# Mutational analysis of an antibody Fv modelled against a DUF2442 protein

The target was a DUF2442 domain-containing protein from the Terrabacteria group.

Target sequence: MGKGALLDEVVAGPVPCEPDIVSVTAEPGHRVLLEYETGERRRFDVSPYIHGDFYGALNDEDYFKQVQVMAGGMVIGWPNGQDIAPDDLYELSEPVE

Starting Fv, numbered sequentially along each chain: VH: QVQLVQSGAEVKKPGASVKVSCKASGYNIRGGPLNWMRQAPGQGLEWMGWIIPVFDEPTYADKFQGRVTFTLDTSISTAYMELSRLRSDDTAVYYCARMDNKAGGGSNLDIWGQGTLVTVSS VL: DVVMTQSPLSLPVTLGQPASISCRSSQSLVDSNGYTLLHWYLQKPGQSPQLLIYEVSNRASGVPDRFSGSGSGTDFTLKISRVEAEDVGVYYCMQGLQTPFTFGQGTKLEIK

Predicted complex (target, then binder):
């Protein structure tokens, strides 16, 4: 469960979900353009996530371009299993007009 | 509150199997690799492997290959570790822990379950 | 596998005095982007481990500033500027650079 200003920390089941992602496109500078099922488009910077050898594979631009929508639109990921926390994708991305 | 809650202590005989559950709450269980560790009494920590939730794809440390299975049931936000052909030296506290995959997190283990004691004795 | 070696393994300390724990890795923990994947955990008596310091020197949320980490490459240090009773437990360093992830043997800090 995410935190709100007045929210008690109670085990109540799954956290609220973001809308589903319908497409993802790699952009220069380790960014991705996300399109959500609502029609909303958001740009997300992947750079702060690239730590350690496993995530370090994302430094290769040809590999980075292989990003795909996965799990029916719940996440994005790369062929060897790298993923980004779904709530970070929505919460830390910037809207695109 | 983000937490991982594990199943209760188990007593097993050599040759048996044990299945430990790890239930996530307060976050999306698909939000990063879930790791398993163990700690024999009075000893240090040993990484057993992880499961990558988006692919339901485990990686096992060589020592446990062939005896351990990690699974995930996202519908109830619960991960499982099953260790088979138990020996007395498998007596340990078993932990699940999530890998931080947030900005600036550094791939550390930021949230741990409370641990599950498994005792293997004849 | 990356071998992590801690010293000392037992650390009796007088309340209010500083403490220092060393951790050495068998290979560099620096990744291709320059991050150093060395983490510290504290396991208090009867509890699960808790993240204390990540990537050498960054304190986890809620960790007091009397805890600090330093080091580079293969040689790392955790310092407590003024030991308090709540600091008792076993301290582990961990490398998170590559699987299998590995821990130091642990340093048991106790009040003498």

All structures and binding effects described here were predicted by computation, not measured.

## Step 1

Heavy-chain N101->R was combined with light-chain L97->R. The asparagine had rested against target A85, while the leucine had touched target D53 and shared a backbone hydrogen bond with it. The pair was disfavored by the calculation and dropped. In a shifted pose, heavy-chain R101 hydrogen-bonded through its backbone to target Y49, and light-chain R97 formed a salt bridge with target D53. These gains apparently did not offset the disturbed fit.

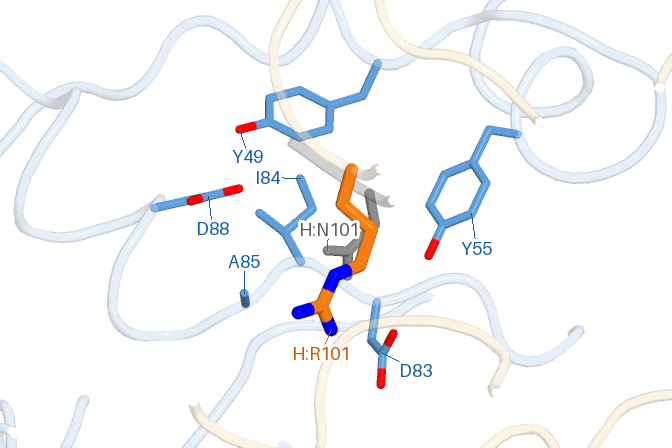
Heavy-chain N101->R near target Y49 and A85, with the old side chain gray, the new one orange and target residues blue. Here and below, any dashes link polar atoms that lie close in one sampled model; the text follows the consensus of the predictions, so the two can differ.

## Step 2

Light-chain L37->Y replaced a CDR-L1 leucine lying against target G52. The variant was a much poorer predicted binder and was discarded. No reliable bound structure emerged; the larger ring may not have fitted so close to the target backbone.

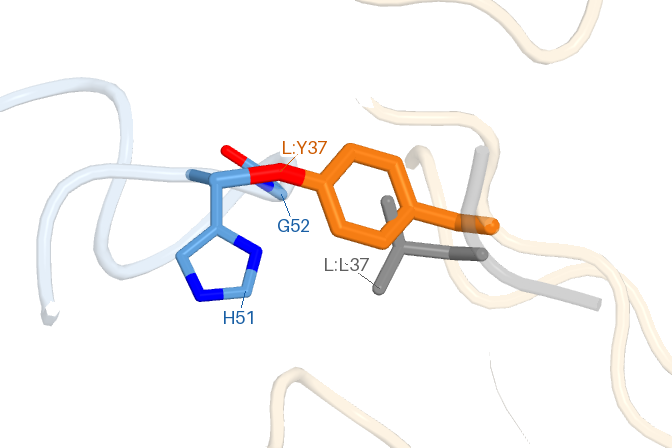
Light-chain L37->Y beside target H51 and G52.

## Step 3

Heavy-chain W50->H and N101->I altered residues touching target F54 and A85, respectively. Together they were predicted to destabilize the complex greatly, and neither was kept. The pose became uncertain. Reduced aromatic packing was a plausible cause, although the mutations were not tested separately.

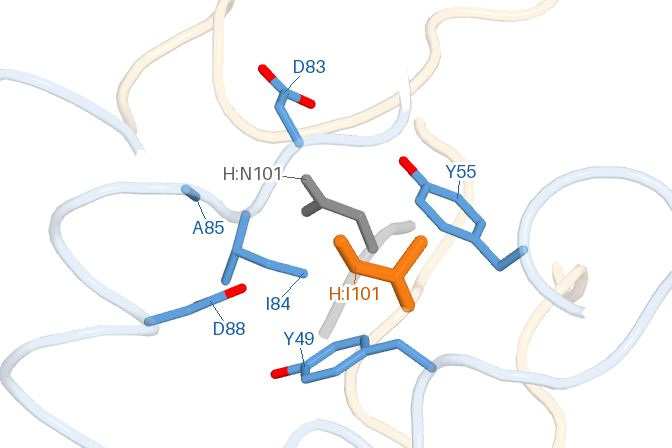
Heavy-chain N101->I with target Y49, Y55 and A85.

## Step 4

Heavy-chain G32->K added a long side chain where CDR-H1 had only grazed target D83. The calculation strongly disfavored it, so glycine stayed. The Fv could not be placed reliably. Despite the nearby acid, the loop may have lacked room for lysine or needed glycine's backbone flexibility.

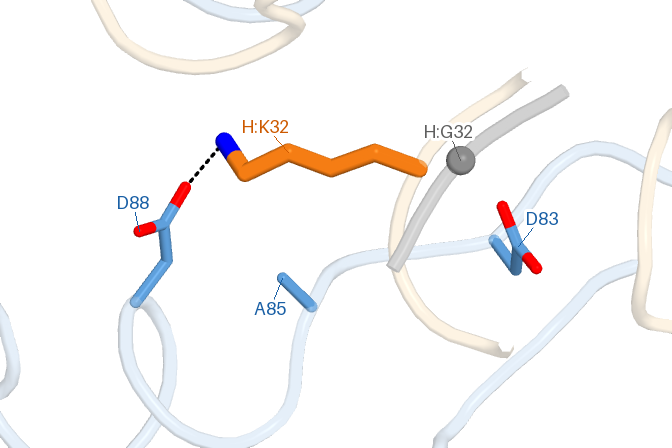
Heavy-chain G32->K near target D83, A85 and D88.

## Step 5

Heavy-chain P33->M changed a residue without persistent target contact, and light-chain L37->F changed the leucine against target G52. This much poorer predicted binder was set aside. Its binding mode was unresolved. The result resembled step 2, consistent with crowding by an aromatic ring, though losing proline may also have mattered.

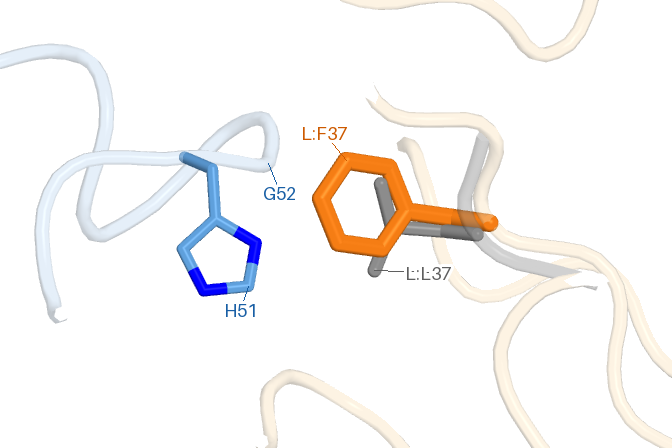
Light-chain L37->F beside target H51 and G52.

## Step 6

Heavy-chain Y27->A and K102->N replaced a tyrosine lacking stable target contacts and a lysine that brushed target Y49 and D88. Predicted binding was essentially unchanged, and the starting Fv remained the working design. Heavy-chain N102 stayed marginal, while neighboring N101 left target A85 for Y55 and the D83 backbone. Neither original side chain seemed important at this stage.

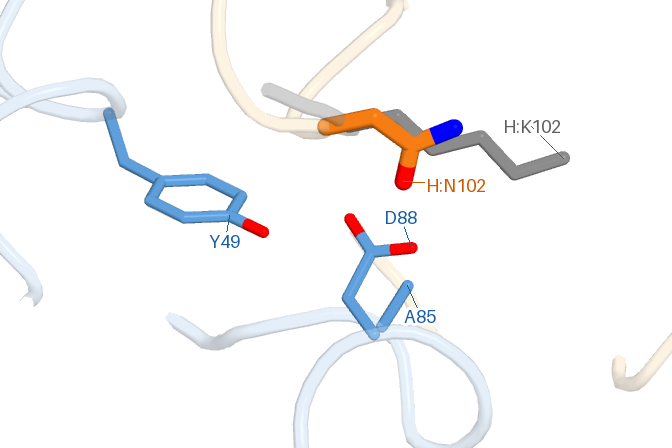
Heavy-chain K102->N with target Y49, A85 and D88.

## Step 7

Heavy-chain P33->D was paired with heavy-chain S107->T. The proline had no regular target partner, whereas the CDR-H3 serine had hydrogen-bonded to the backbone of target H51. The pair was predicted to destabilize the complex and was rejected. Without a dependable pose, repulsion from target D83 and disruption of the serine's bond both remained conjectures.

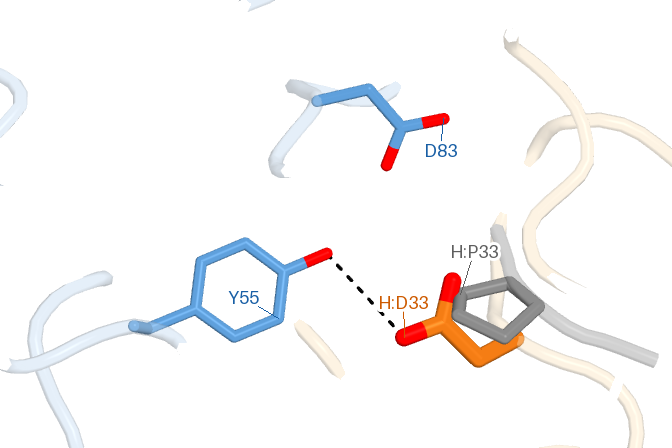
Heavy-chain P33->D near target Y55 and D83.

## Step 8

Heavy-chain V54->L lengthened a CDR-H2 side chain that contacted target M70. The result was a better predicted binder and became the working design. Leucine retained that contact and reached target G77, G81 and D83, probably filling space that valine could not. CDR-H1 also engaged: heavy-chain N28 met target P86, heavy-chain R30 met target V75, and the heavy-chain G31 backbone hydrogen-bonded to target D83. These gains seemingly outweighed lost CDR-H3 packing against target A85 and Y49.

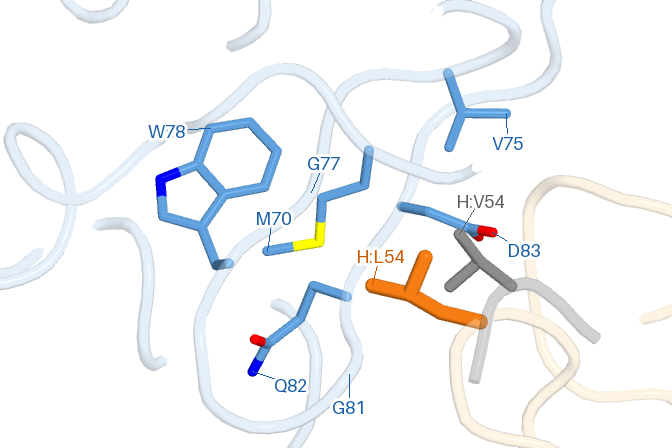
Heavy-chain V54->L among target M70, G77, G81 and D83.

## Step 9

Heavy-chain R30->Y and light-chain L97->H were introduced together. The arginine had leaned on target V75, and the leucine had held target D53 through packing and a backbone hydrogen bond. The calculation favored the pair, and both joined heavy-chain L54 in the working design. Tyrosine spread across target A71, M74, V75 and D83, whereas histidine scarcely reached target D53, and heavy-chain L54 lost contact with target G77. Aromatic coverage of a largely nonpolar patch was a likely explanation, but neither mutation was isolated.

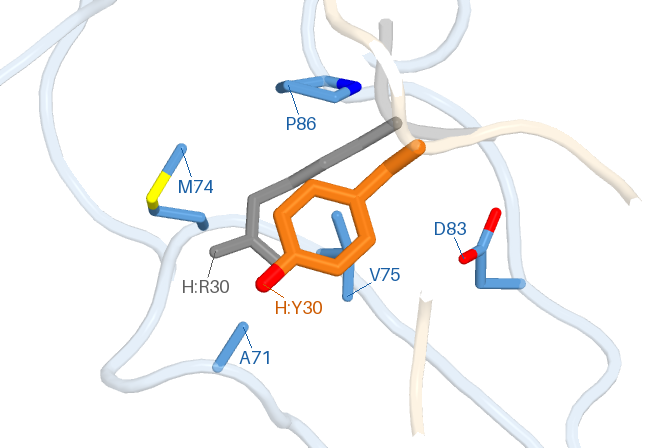
Heavy-chain R30->Y with target A71, M74, V75 and D83.

## Step 10

Heavy-chain N28->H and P33->N changed CDR-H1 residues that by now touched target P86 and F54, respectively. The variant was a poorer predicted binder than the working design and was not retained. Both contacts survived, histidine additionally reached target M74, and light-chain contacts around target H51 rearranged. These changes did not clearly explain the decline.

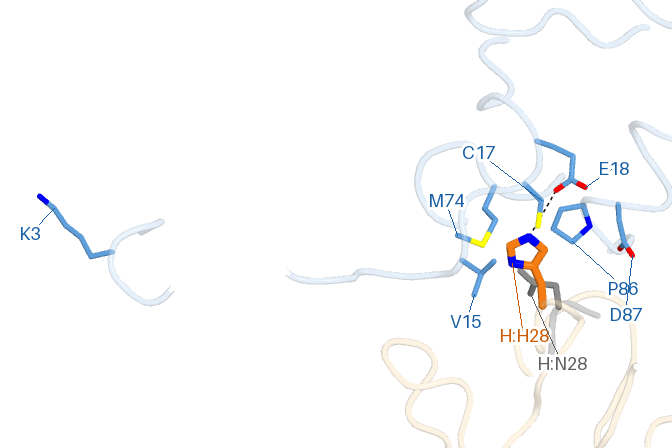
Heavy-chain N28->H near target M74 and P86.

## Step 11

Heavy-chain I52->L moved the branch point of a CDR-H2 side chain lying against target F54 and G81. The calculation showed no clear preference, so isoleucine was kept. Leucine touched target F54 but not G81, while heavy-chain L54 regained target G77, perhaps in compensation.

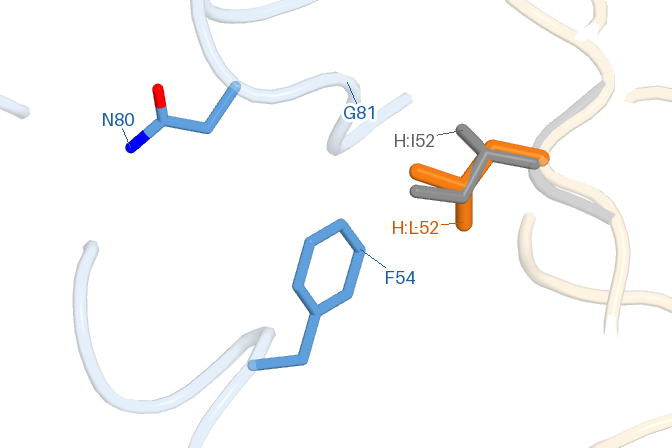
Heavy-chain I52->L beside target F54, N80 and G81, with the old binder superimposed on the new pose.

## Step 12

Light-chain E55->I removed a CDR-L2 carboxylate that had packed against and hydrogen-bonded to target H51. The mutation was predicted to destabilize the complex and was dropped. Isoleucine made no lasting target contact, and CDR-H3 and CDR-L1 contacts were reshuffled. Leaving the histidine without this polar partner probably accounted for the penalty.

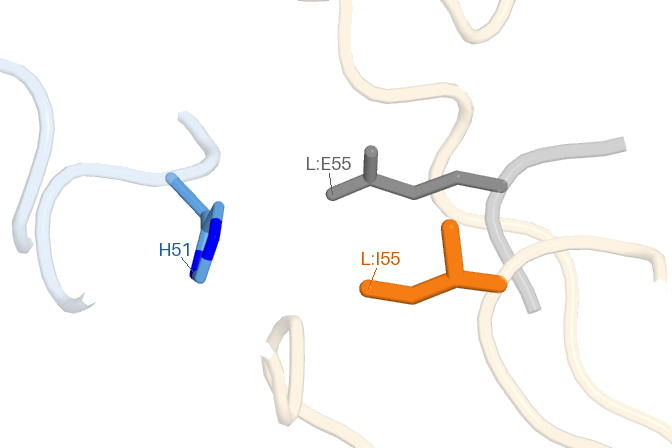
Light-chain E55->I with target H51.

## Step 13

Light-chain Y35->F removed the hydroxyl from a ring resting against target H51. Modelled binding stayed about level, and the working design kept tyrosine. Phenylalanine made the same contact, suggesting that the hydroxyl contributed little.

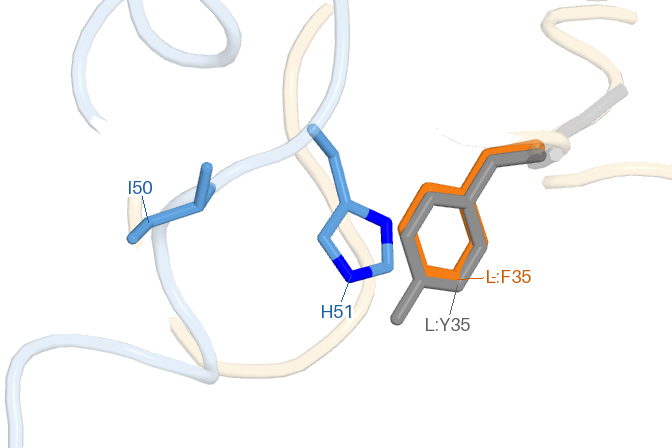
Light-chain Y35->F beside target I50 and H51.

## Step 14

Heavy-chain Y30->K accompanied light-chain N33->Y. The tyrosine had covered target A71, M74, V75 and D83, and the asparagine had hydrogen-bonded to target N59 and the G56 backbone. Strongly disfavored by the calculation, the pair was discarded. No trustworthy pose was obtained. Lost aromatic packing, lost hydrogen bonds or both could have been responsible.

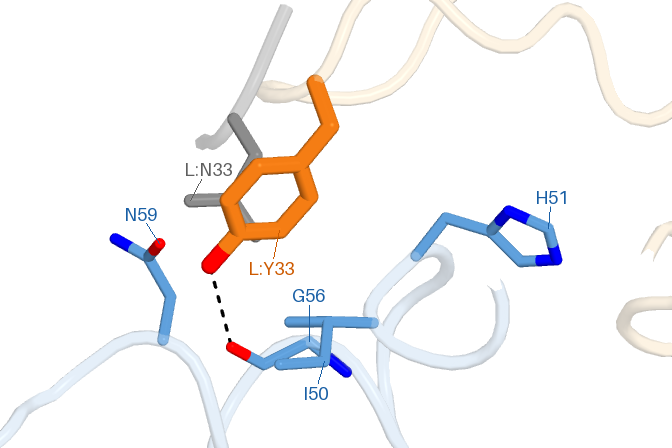
Light-chain N33->Y near target I50, G56 and N59.

## Step 15

Heavy-chain N28->I and G32->W replaced an asparagine touching target P86 and a glycine whose backbone hydrogen-bonded to target D83. A much poorer predicted binder resulted, leaving the working design unchanged. Isoleucine still met target P86, but tryptophan lay against target A85 without the glycine's hydrogen bond. Heavy-chain P33 and N101 also lost target F54 and Y49, respectively. As in step 4, bulk at this glycine may have distorted the loop, although isoleucine could have contributed.

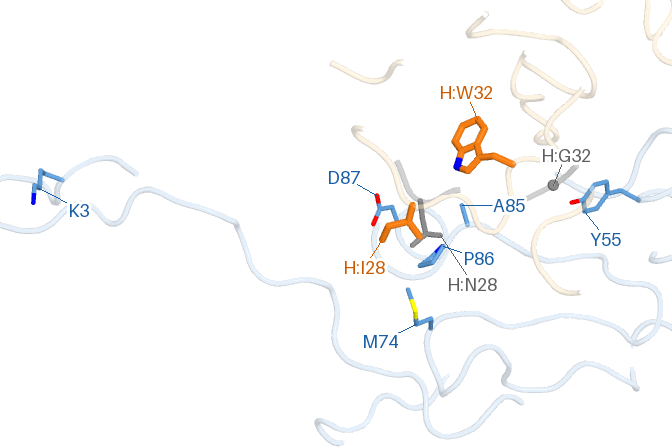
Heavy-chain N28->I and G32->W with target Y55, M74, A85 and P86.

## Final design and target preferences

The best design carried heavy-chain R30->Y and V54->L with light-chain L97->H. It was a far better predicted binder than the starting Fv, and its interface was modelled with moderate confidence.

Final sequence: VH: QVQLVQSGAEVKKPGASVKVSCKASGYNIYGGPLNWMRQAPGQGLEWMGWIIPLFDEPTYADKFQGRVTFTLDTSISTAYMELSRLRSDDTAVYYCARMDNKAGGGSNLDIWGQGTLVTVSS VL: DVVMTQSPLSLPVTLGQPASISCRSSQSLVDSNGYTLLHWYLQKPGQSPQLLIYEVSNRASGVPDRFSGSGSGTDFTLKISRVEAEDVGVYYCMQGHQTPFTFGQGTKLEIK

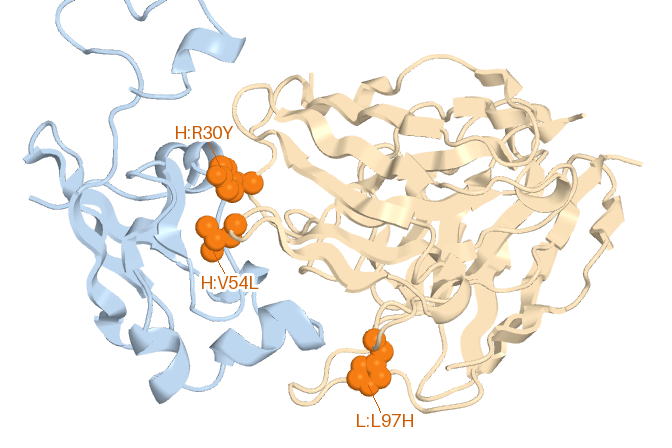
The final complex, with the target pale blue, the binder pale orange and side chains differing from the start as orange spheres.

The predictions favored hydrophobic coverage of target M70, A71, M74 and V75, supplied by leucine at heavy-chain 54 and, less certainly, tyrosine at heavy-chain 30. Heavy-chain W50, I52 and F55 extended this packing over target F54 and the P79–G81 loop, with leucine tolerated in place of the isoleucine. Heavy-chain G31 and G32 offered backbone hydrogen bonds to target D83. Heavy-chain K102 formed a salt bridge with target D88, although it had appeared replaceable earlier.

Around target H51, the calculations preferred glutamate to isoleucine at light-chain 55 and accepted tyrosine or phenylalanine at light-chain 35. Small polar light-chain D31 and N33 supplied hydrogen bonds to target G52, G56 and N59.

The clearest changes to avoid were bulky side chains at heavy-chain 32 and aromatic rings at light-chain 37. Replacements of heavy-chain P33, W50 and N101 and light-chain N33 were also disfavored, but only in paired mutations, so their individual importance remained uncertain.